Engineer: The target is the chemotaxis protein CheC from Methanosarcinaceae, with this sequence: MNIILDKFYYDALDEVGNIGMGNATTALSQLVGKSVSVSGSAFTLLGLNKISSDSEYNRVGAIVKVVGDLNGGFLLMLNQKHSESLSEMLLEQHESDGYMRRSVLVEVANILAGAYYNSLSKFLDLSVIPSIPIISEGSPDDLLKKCSKHFNGKIEHVIGLTTLFEIESEDQYQSMSGDMYMLIDSISMKTILNRIDAMRT

The starting binder is a nanobody of 119 residues: QGQLVESGGGLVQPGGSLRLSCADAGSFLGYVAMAWYRQAPGKERELVARILLLGATNYADFVKGRFTISRDNAKSTLYLQMNSLKPEDTAMYYCARIVNGHDGLDTYWGQGTRVTVSA

Modelled complex:
Amino acid sequence: MNIILDKFYYDALDEVGNIGMGNATTALSQLVGKSVSVSGSAFTLLGLNKISSDSEYNRVGAIVKVVGDLNGGFLLMLNQKHSESLSEMLLEQHESDGYMRRSVLVEVANILAGAYYNSLSKFLDLSVIPSIPIISEGSPDDLLKKCSKHFNGKIEHVIGLTTLFEIESEDQYQSMSGDMYMLIDSISMKTILNRIDAMRT
Amino acid sequence: QGQLVESGGGLVQPGGSLRLSCADAGSFLGYVAMAWYRQAPGKERELVARILLLGATNYADFVKGRFTISRDNAKSTLYLQMNSLKPEDTAMYYCARIVNGHDGLDTYWGQGTRVTVSA
């Protein structure tokens, strides 16, 4: 009984993740006017203390607060080089300061958060409102803590979505990698599980 | 209701200027961008200029240096300042609101305003 409930739950979240990746791929391709592929793990349930750091301590993070039927956050993390490359691909014009780079990162995070939360909302019949993203820098642990404090100070569940952005040129793909997380409080996790349970026959 | 209403089109001589306006009474939920598109007779609709969530802009190559897109958030109005107009700029100009959708981005169009540049 418990194993069947666990598998049904994970299969439903994997489906939401797959739909979200498809939505994000289409939206980013429309924004940039080129083929964009978003790939990676559709869903990985993580404890907050299980998120690993790699050799790069500082990342550029985009933090989104989410309210409504769910309360939580969305965090996108990129290394500095990939954040700069993404900005150059989305803008035909460059500025010498960081304002334009920040604006592009906000836009990408806005689209990614929108794609995944719209998929979740549609699949589970929920209504959620993401905030305008906020840009911050820090280690992965620092950014996760900032995201938690940004919306209500306590995260108990993390859904990890490792992401590879592949943007096609005529000769080859340009790839960038980032990590995406949905950070969910206990009440919101119960809401998600209850809606998934209601889908049983 | 959330409709887009364009104004400011008209007849102008080459080298002249026009300022297009687009009143947007809609919600900003899921907002990605606003844009101006144009469609000349017998041609496909094409992007003229786009302004993103925090104000970053993109311009089509054919209008760089001549047109400026801007947005007044307090008035919920999008503008296109068009200078040094050429006969090739003759088209119907459409305001667009671009938002997150369930399958990519959704685009909402205005009715358009006509710009005619006549020698």

Where does it sit on the target?

Analyst: It lies across a mostly helical surface. All the structures and binding effects here are computed rather than measured. Numbering runs sequentially along each chain, without an antibody scheme.

In the binder's CDR1 loop, Leu29 and Val32 rest against target Ile129 and Ile111, respectively. CDR2 lays Leu52, Leu53 and Leu54 along the target stretch from Tyr99 to Asn110. CDR3 reaches target Asn23, Ala27 and Gln30, along with Asn110, Gly114, Asn118 and Lys122.

Engineer: How does asparagine in place of the binder's Leu52 alter recognition of the target?

Analyst: Predicted recognition worsens sharply, so the starting design stays. Leu52, in CDR2, lies against target Glu107. With asparagine, the binder cannot be placed reliably, so there are no new contacts to compare. Glutamate has a nonpolar stretch beneath its charged tip, and leucine probably covers that better than a polar amide can.

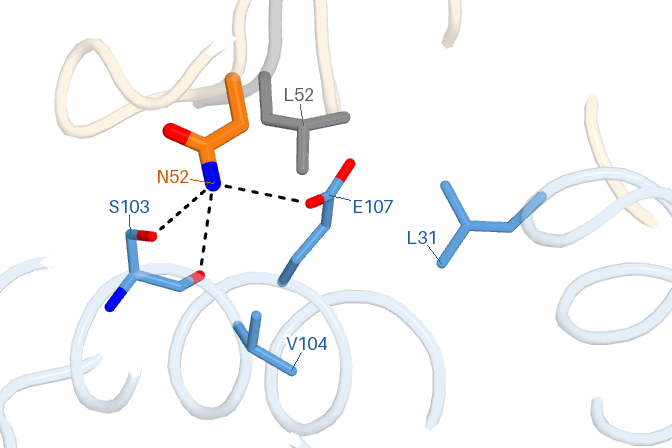
Asparagine (orange) in place of binder Leu52 (gray), with target Leu31, Ser103, Val104 and Glu107 in blue. In every panel, a dashed line is a polar contact in that particular model; the text goes by what most predictions agree on, which may be fewer bonds.

Engineer: Say whether phenylalanine in place of the binder's Tyr31 raises binding.

Analyst: It doesn't; predicted binding is about flat, and the replacement is not kept. This CDR1 residue hydrogen-bonds to target Asn110 through its backbone with either side chain, which may be why the hydroxyl matters little. Elsewhere, binder Asn100 loses its packing against target Gly114 at no evident cost.

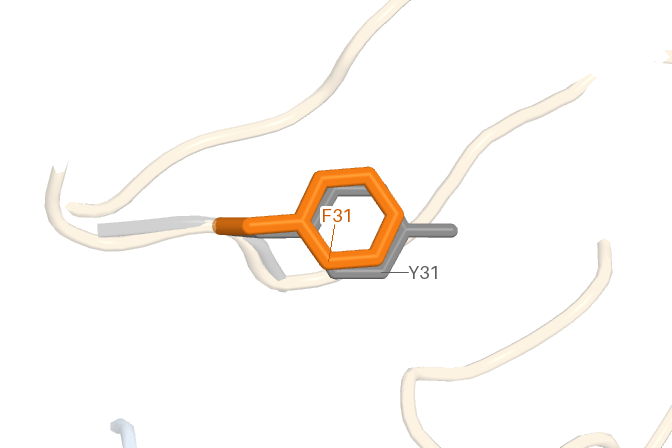
Phenylalanine in place of binder Tyr31, with no target residue near enough to be drawn.

Engineer: Do threonine in place of Asn58 and alanine in place of Gly104, together, reduce how well the binder holds on?

Analyst: Yes, the modelled hold is greatly reduced, and both are dropped. Binder Asn58, in CDR2, only grazes target Leu90 and Leu91, while Gly104, in CDR3, makes a backbone hydrogen bond to target Asn23. The candidate has no dependable bound arrangement. Glycine allows tight turns and close approaches that even a methyl group can obstruct, so alanine is a plausible cause, but the two effects cannot be separated.

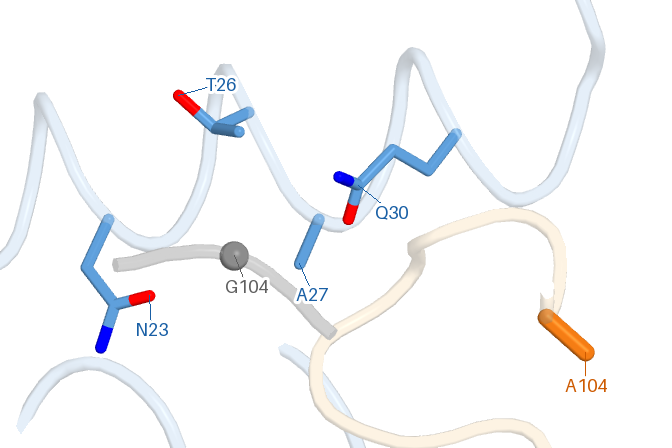
Alanine in place of binder Gly104, overlaid on the earlier design's pose, with target Asn23, Thr26, Ala27 and Gln30.

Engineer: Does leucine in place of the binder's Asn100 compromise recognition?

Analyst: No, predicted recognition improves, and this becomes the best design so far. The asparagine, in CDR3, hydrogen-bonds to the backbone of target Asn110 and touches Gly114. Leucine gives up that bond but covers both Gly114 and Ala115. Such small residues leave a shallow patch on a helix, which likely suits a nonpolar partner. Binder Arg50 also gains packing against target Leu31, and binder Ala56 gains a backbone hydrogen bond to target Ser103.

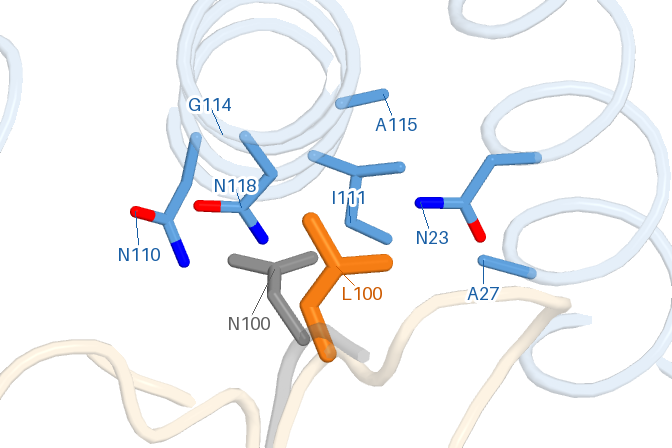
Leucine in place of binder Asn100, with target residues including Asn110, Ile111, Gly114 and Ala115.

Engineer: How does aspartate in place of the binder's Leu52 alter recognition?

Analyst: Computed recognition becomes far worse, so leucine stays. Where leucine gives a contact with target Glu107, aspartate leaves the binder's placement uncertain. Two neighbouring negative charges could repel, but neutral asparagine also fares badly, so the loss of nonpolar surface is the likelier shared cause.

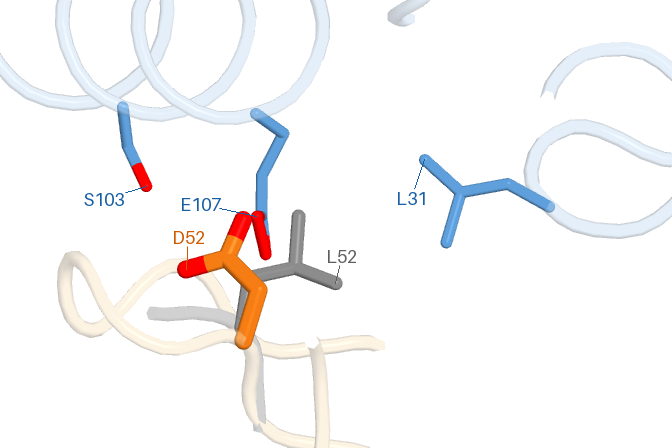
Aspartate in place of binder Leu52, overlaid on the earlier design's pose, with target Leu31, Ser103 and Glu107.

Engineer: Say whether isoleucine in place of the binder's Val32 raises binding.

Analyst: It doesn't; expected binding is about the same, and valine is retained. Both branched side chains sit against target Ile111 from CDR1. The extra carbon finds no new partner, and binder Leu53 loses its packing against target Asn110. The position seems to tolerate a small increase in size without profiting from it.

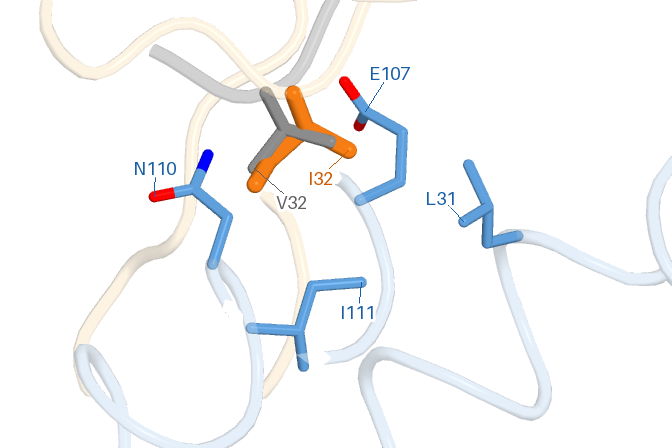
Isoleucine in place of binder Val32, with target Leu31, Glu107, Asn110 and Ile111.

Engineer: Do lysine in place of Val32 and tyrosine in place of Ala56 loosen the binder's hold?

Analyst: Yes, the predicted hold is much weaker, and neither is kept. Binder position 32 trades its contact with target Ile111 for packing and a hydrogen bond with Asn110. In CDR2, position 56 loses its backbone bond to target Ser103, and the tyrosine leans on target Leu91 and Met100. The new contacts apparently fail to make up for the old ones, though either replacement could be responsible.

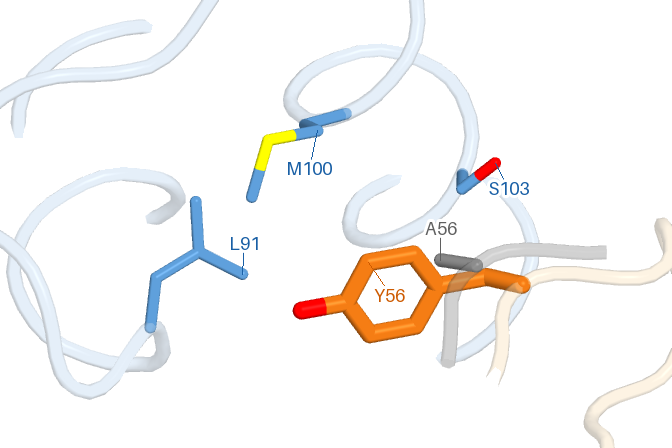
Tyrosine in place of binder Ala56, with target Leu91, Met100 and Ser103.

Engineer: Does leucine in place of the binder's Ala56 compromise recognition?

Analyst: No, modelled recognition improves, and Leu56 joins Leu100 in the best design so far. Alanine offers a backbone hydrogen bond to target Ser103. Leucine packs against that serine, and its backbone bonds to target Tyr99 instead. The longer aliphatic side chain probably fills space along the helix that alanine leaves open.

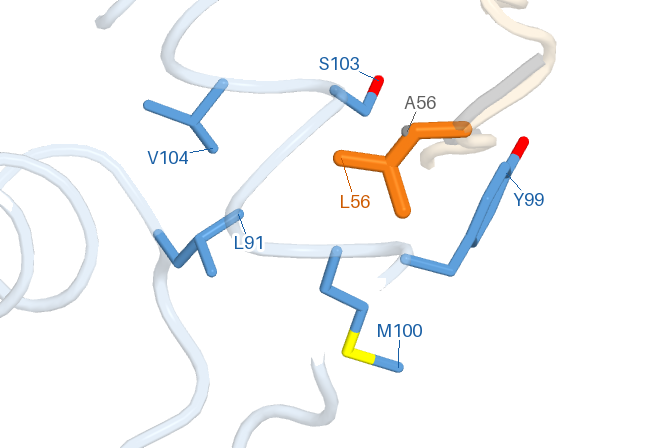
Leucine in place of binder Ala56, with target Leu91, Tyr99, Met100, Ser103 and Val104.

Engineer: How does serine in place of the binder's Asp103 alter recognition?

Analyst: Predicted recognition is essentially unchanged, so aspartate stays. Either side chain at this CDR3 position merely brushes target Asn23 and Thr26. With so little contact, the negative charge seems neither to help nor to hinder.

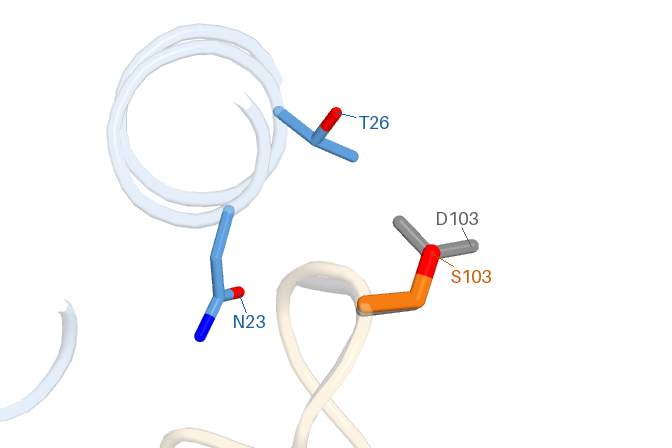
Serine in place of binder Asp103, with target Asn23 and Thr26.

Engineer: Say whether glutamine in place of the binder's Leu53 raises binding.

Analyst: It doesn't; it lowers predicted binding and is set aside. Leu53, in CDR2, nestles among target Val106, Asn110 and Ile132, with a backbone hydrogen bond to Glu107. Glutamine keeps the bond but loses the packing, and binder Leu56 loses its backbone bond to target Tyr99. A polar amide is presumably a poor match for a patch lined by valine and isoleucine.

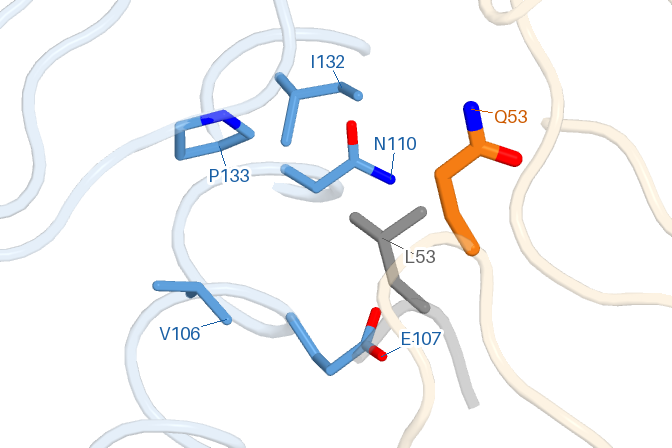
Glutamine in place of binder Leu53, with target Val106, Glu107, Asn110, Ile132 and Pro133.

Engineer: Do alanine in place of Gly55 and asparagine in place of Leu56 reduce the binder's hold?

Analyst: Yes, the computed hold falls steeply, and neither is carried forward. Binder Gly55 lightly touches target Tyr99, whereas alanine has no consistent contact. Next door in CDR2, asparagine hydrogen-bonds to target Ser103, but leucine's packing there and its backbone bond to Tyr99 are gone. Lost packing, a loop strained without glycine, or both could explain the result.

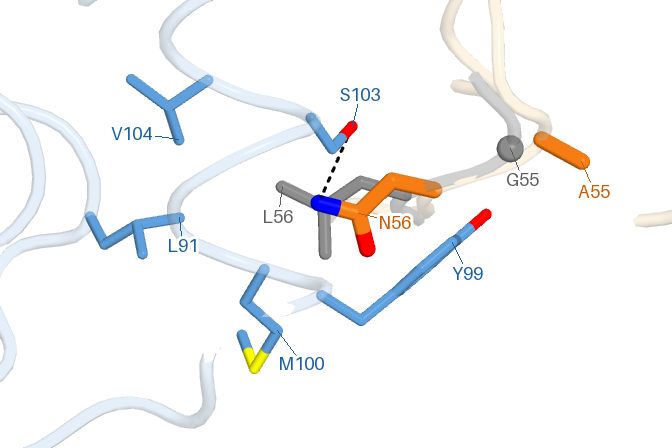
Asparagine in place of binder Leu56 and alanine in place of Gly55, with target Leu91, Tyr99, Met100, Ser103 and Val104.

Engineer: Does tyrosine in place of the binder's Val32 compromise recognition?

Analyst: Yes, predicted recognition is badly compromised, and valine stays. Tyrosine still meets target Ile111 as valine does, so the contacts don't explain the drop. One possibility is that the ring is too bulky for a space that accepts valine or isoleucine.

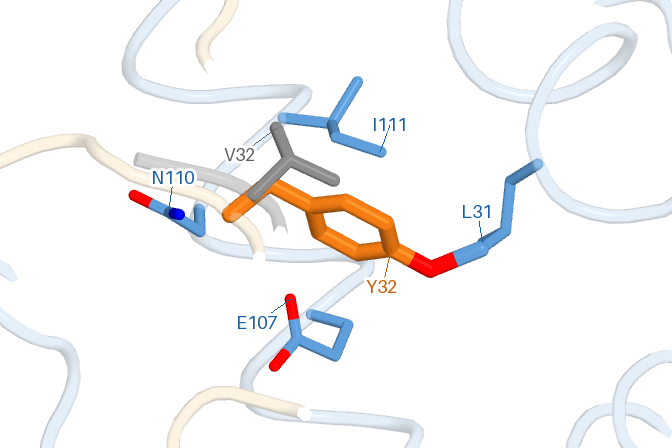
Tyrosine in place of binder Val32, with target Leu31, Glu107, Asn110 and Ile111.

Engineer: How does arginine in place of the binder's Val32 alter recognition?

Analyst: Modelled recognition worsens greatly, and the best design so far stands. The contact with target Ile111 disappears, and arginine finds no lasting partner. A long, charged side chain seems ill suited to this nonpolar spot. The lysine candidate fits that reading, although it carries a second replacement.

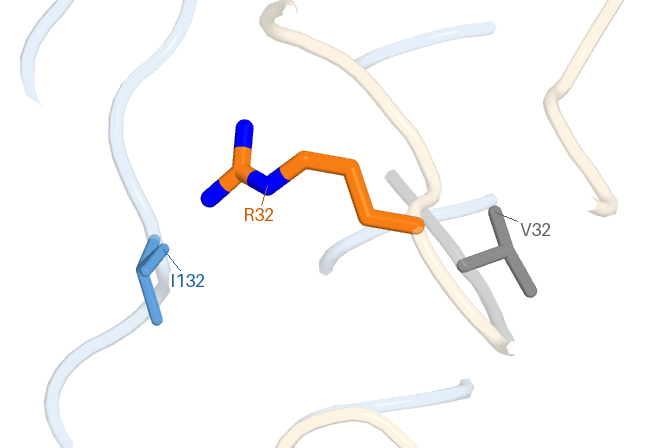
Arginine in place of binder Val32, with the earlier binder overlaid on the new pose and target Ile132 drawn.

Engineer: Say whether threonine in place of the binder's Tyr31, together with tyrosine in place of its Ala33, raises binding.

Analyst: It does; predicted binding rises, and both CDR1 replacements enter the best design so far. Threonine preserves the backbone hydrogen bond to target Asn110. Binder Ala33 has no stable contact, whereas tyrosine reaches target Leu31. Meanwhile, binder Leu105 loses its contact with that leucine, and binder Leu53 gains packing against target Glu107. An aromatic ring over a leucine is a plausible benefit, but neither replacement appears alone, so the credit belongs to the pair.

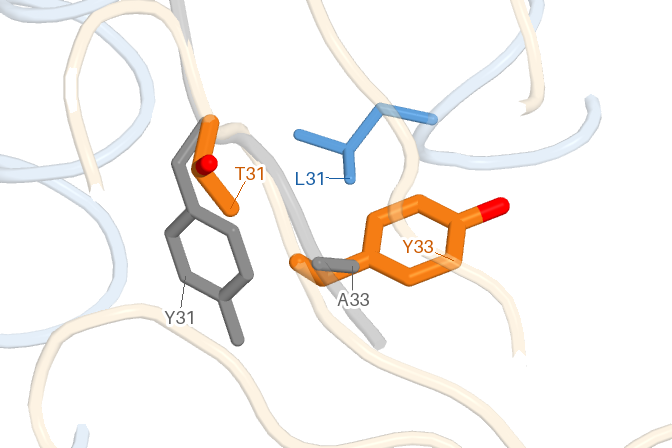
Threonine in place of binder Tyr31 and tyrosine in place of Ala33, with target Leu31.

Engineer: Do isoleucine in place of Leu54 and arginine in place of Thr57 weaken the binder's hold?

Analyst: Yes, the expected hold is reduced, and both CDR2 replacements are dropped. Binder Leu54 makes a backbone hydrogen bond to target Tyr99 and lies against Arg102, Ser103 and Val106. Isoleucine keeps all of this and adds packing against Tyr99, while binder position 57 has no persistent contact either way. The contacts leave the decline unexplained. Altered branching or the added positive charge might contribute.

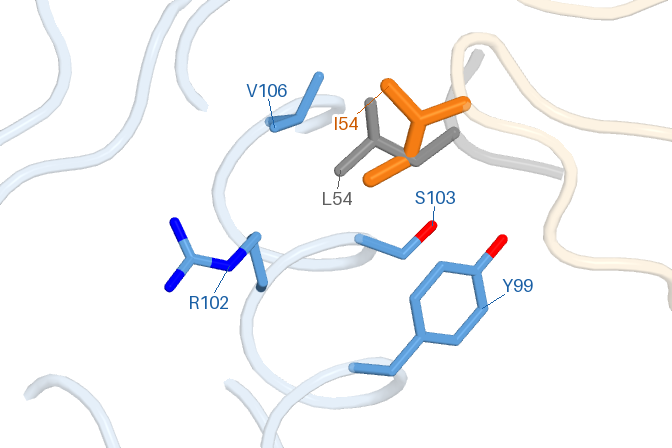
Isoleucine in place of binder Leu54, with target Tyr99, Arg102, Ser103 and Val106.

Engineer: Which design comes out best overall?

Analyst: The one carrying Thr31, Tyr33, Leu56 and Leu100. It is predicted to bind far better than the starting design, and its interface is modelled with confidence. Its sequence is: QGQLVESGGGLVQPGGSLRLSCADAGSFLGTVYMAWYRQAPGKERELVARILLLGLTNYADFVKGRFTISRDNAKSTLYLQMNSLKPEDTAMYYCARIVLGHDGLDTYWGQGTRVTVSA

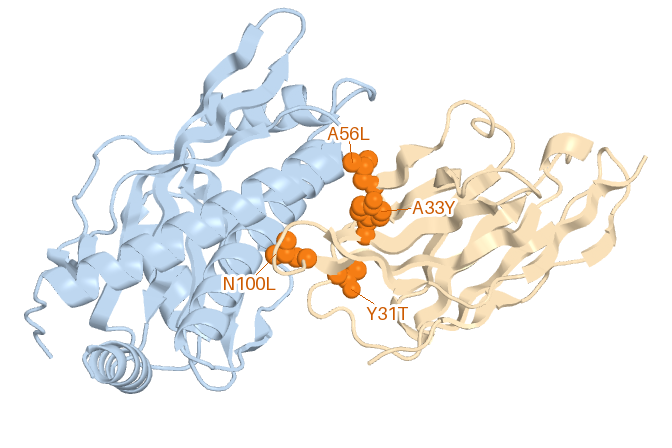
The whole final complex, with the target in pale blue, the binder in pale orange and the side chains that differ from the start as orange spheres.

Engineer: What does this target want from a binder?

Analyst: The predictions favor medium-sized nonpolar side chains against its helices, supported by backbone hydrogen bonds. In the binder's CDR2, that means leucines at 52, 53, 54 and 56, along the target stretch from Tyr99 to Asn110. In CDR3, they favor Leu100 over target Ile111, Gly114 and Ala115. In CDR1, they favor valine or isoleucine at 32 against target Ile111, and Thr31 paired with Tyr33, the latter resting on target Leu31.

Binder Leu29, Arg50, Gly101, His102 and Leu105 also form part of the interface, but no candidate varies them. Serine at binder position 103 makes little difference.

The predictions argue against polar side chains at binder positions 52 and 53, and against long charged or aromatic ones at 32. On less direct evidence from paired replacements, they favor keeping binder Gly55, Gly104 and Leu54, and avoiding tyrosine or asparagine at 56.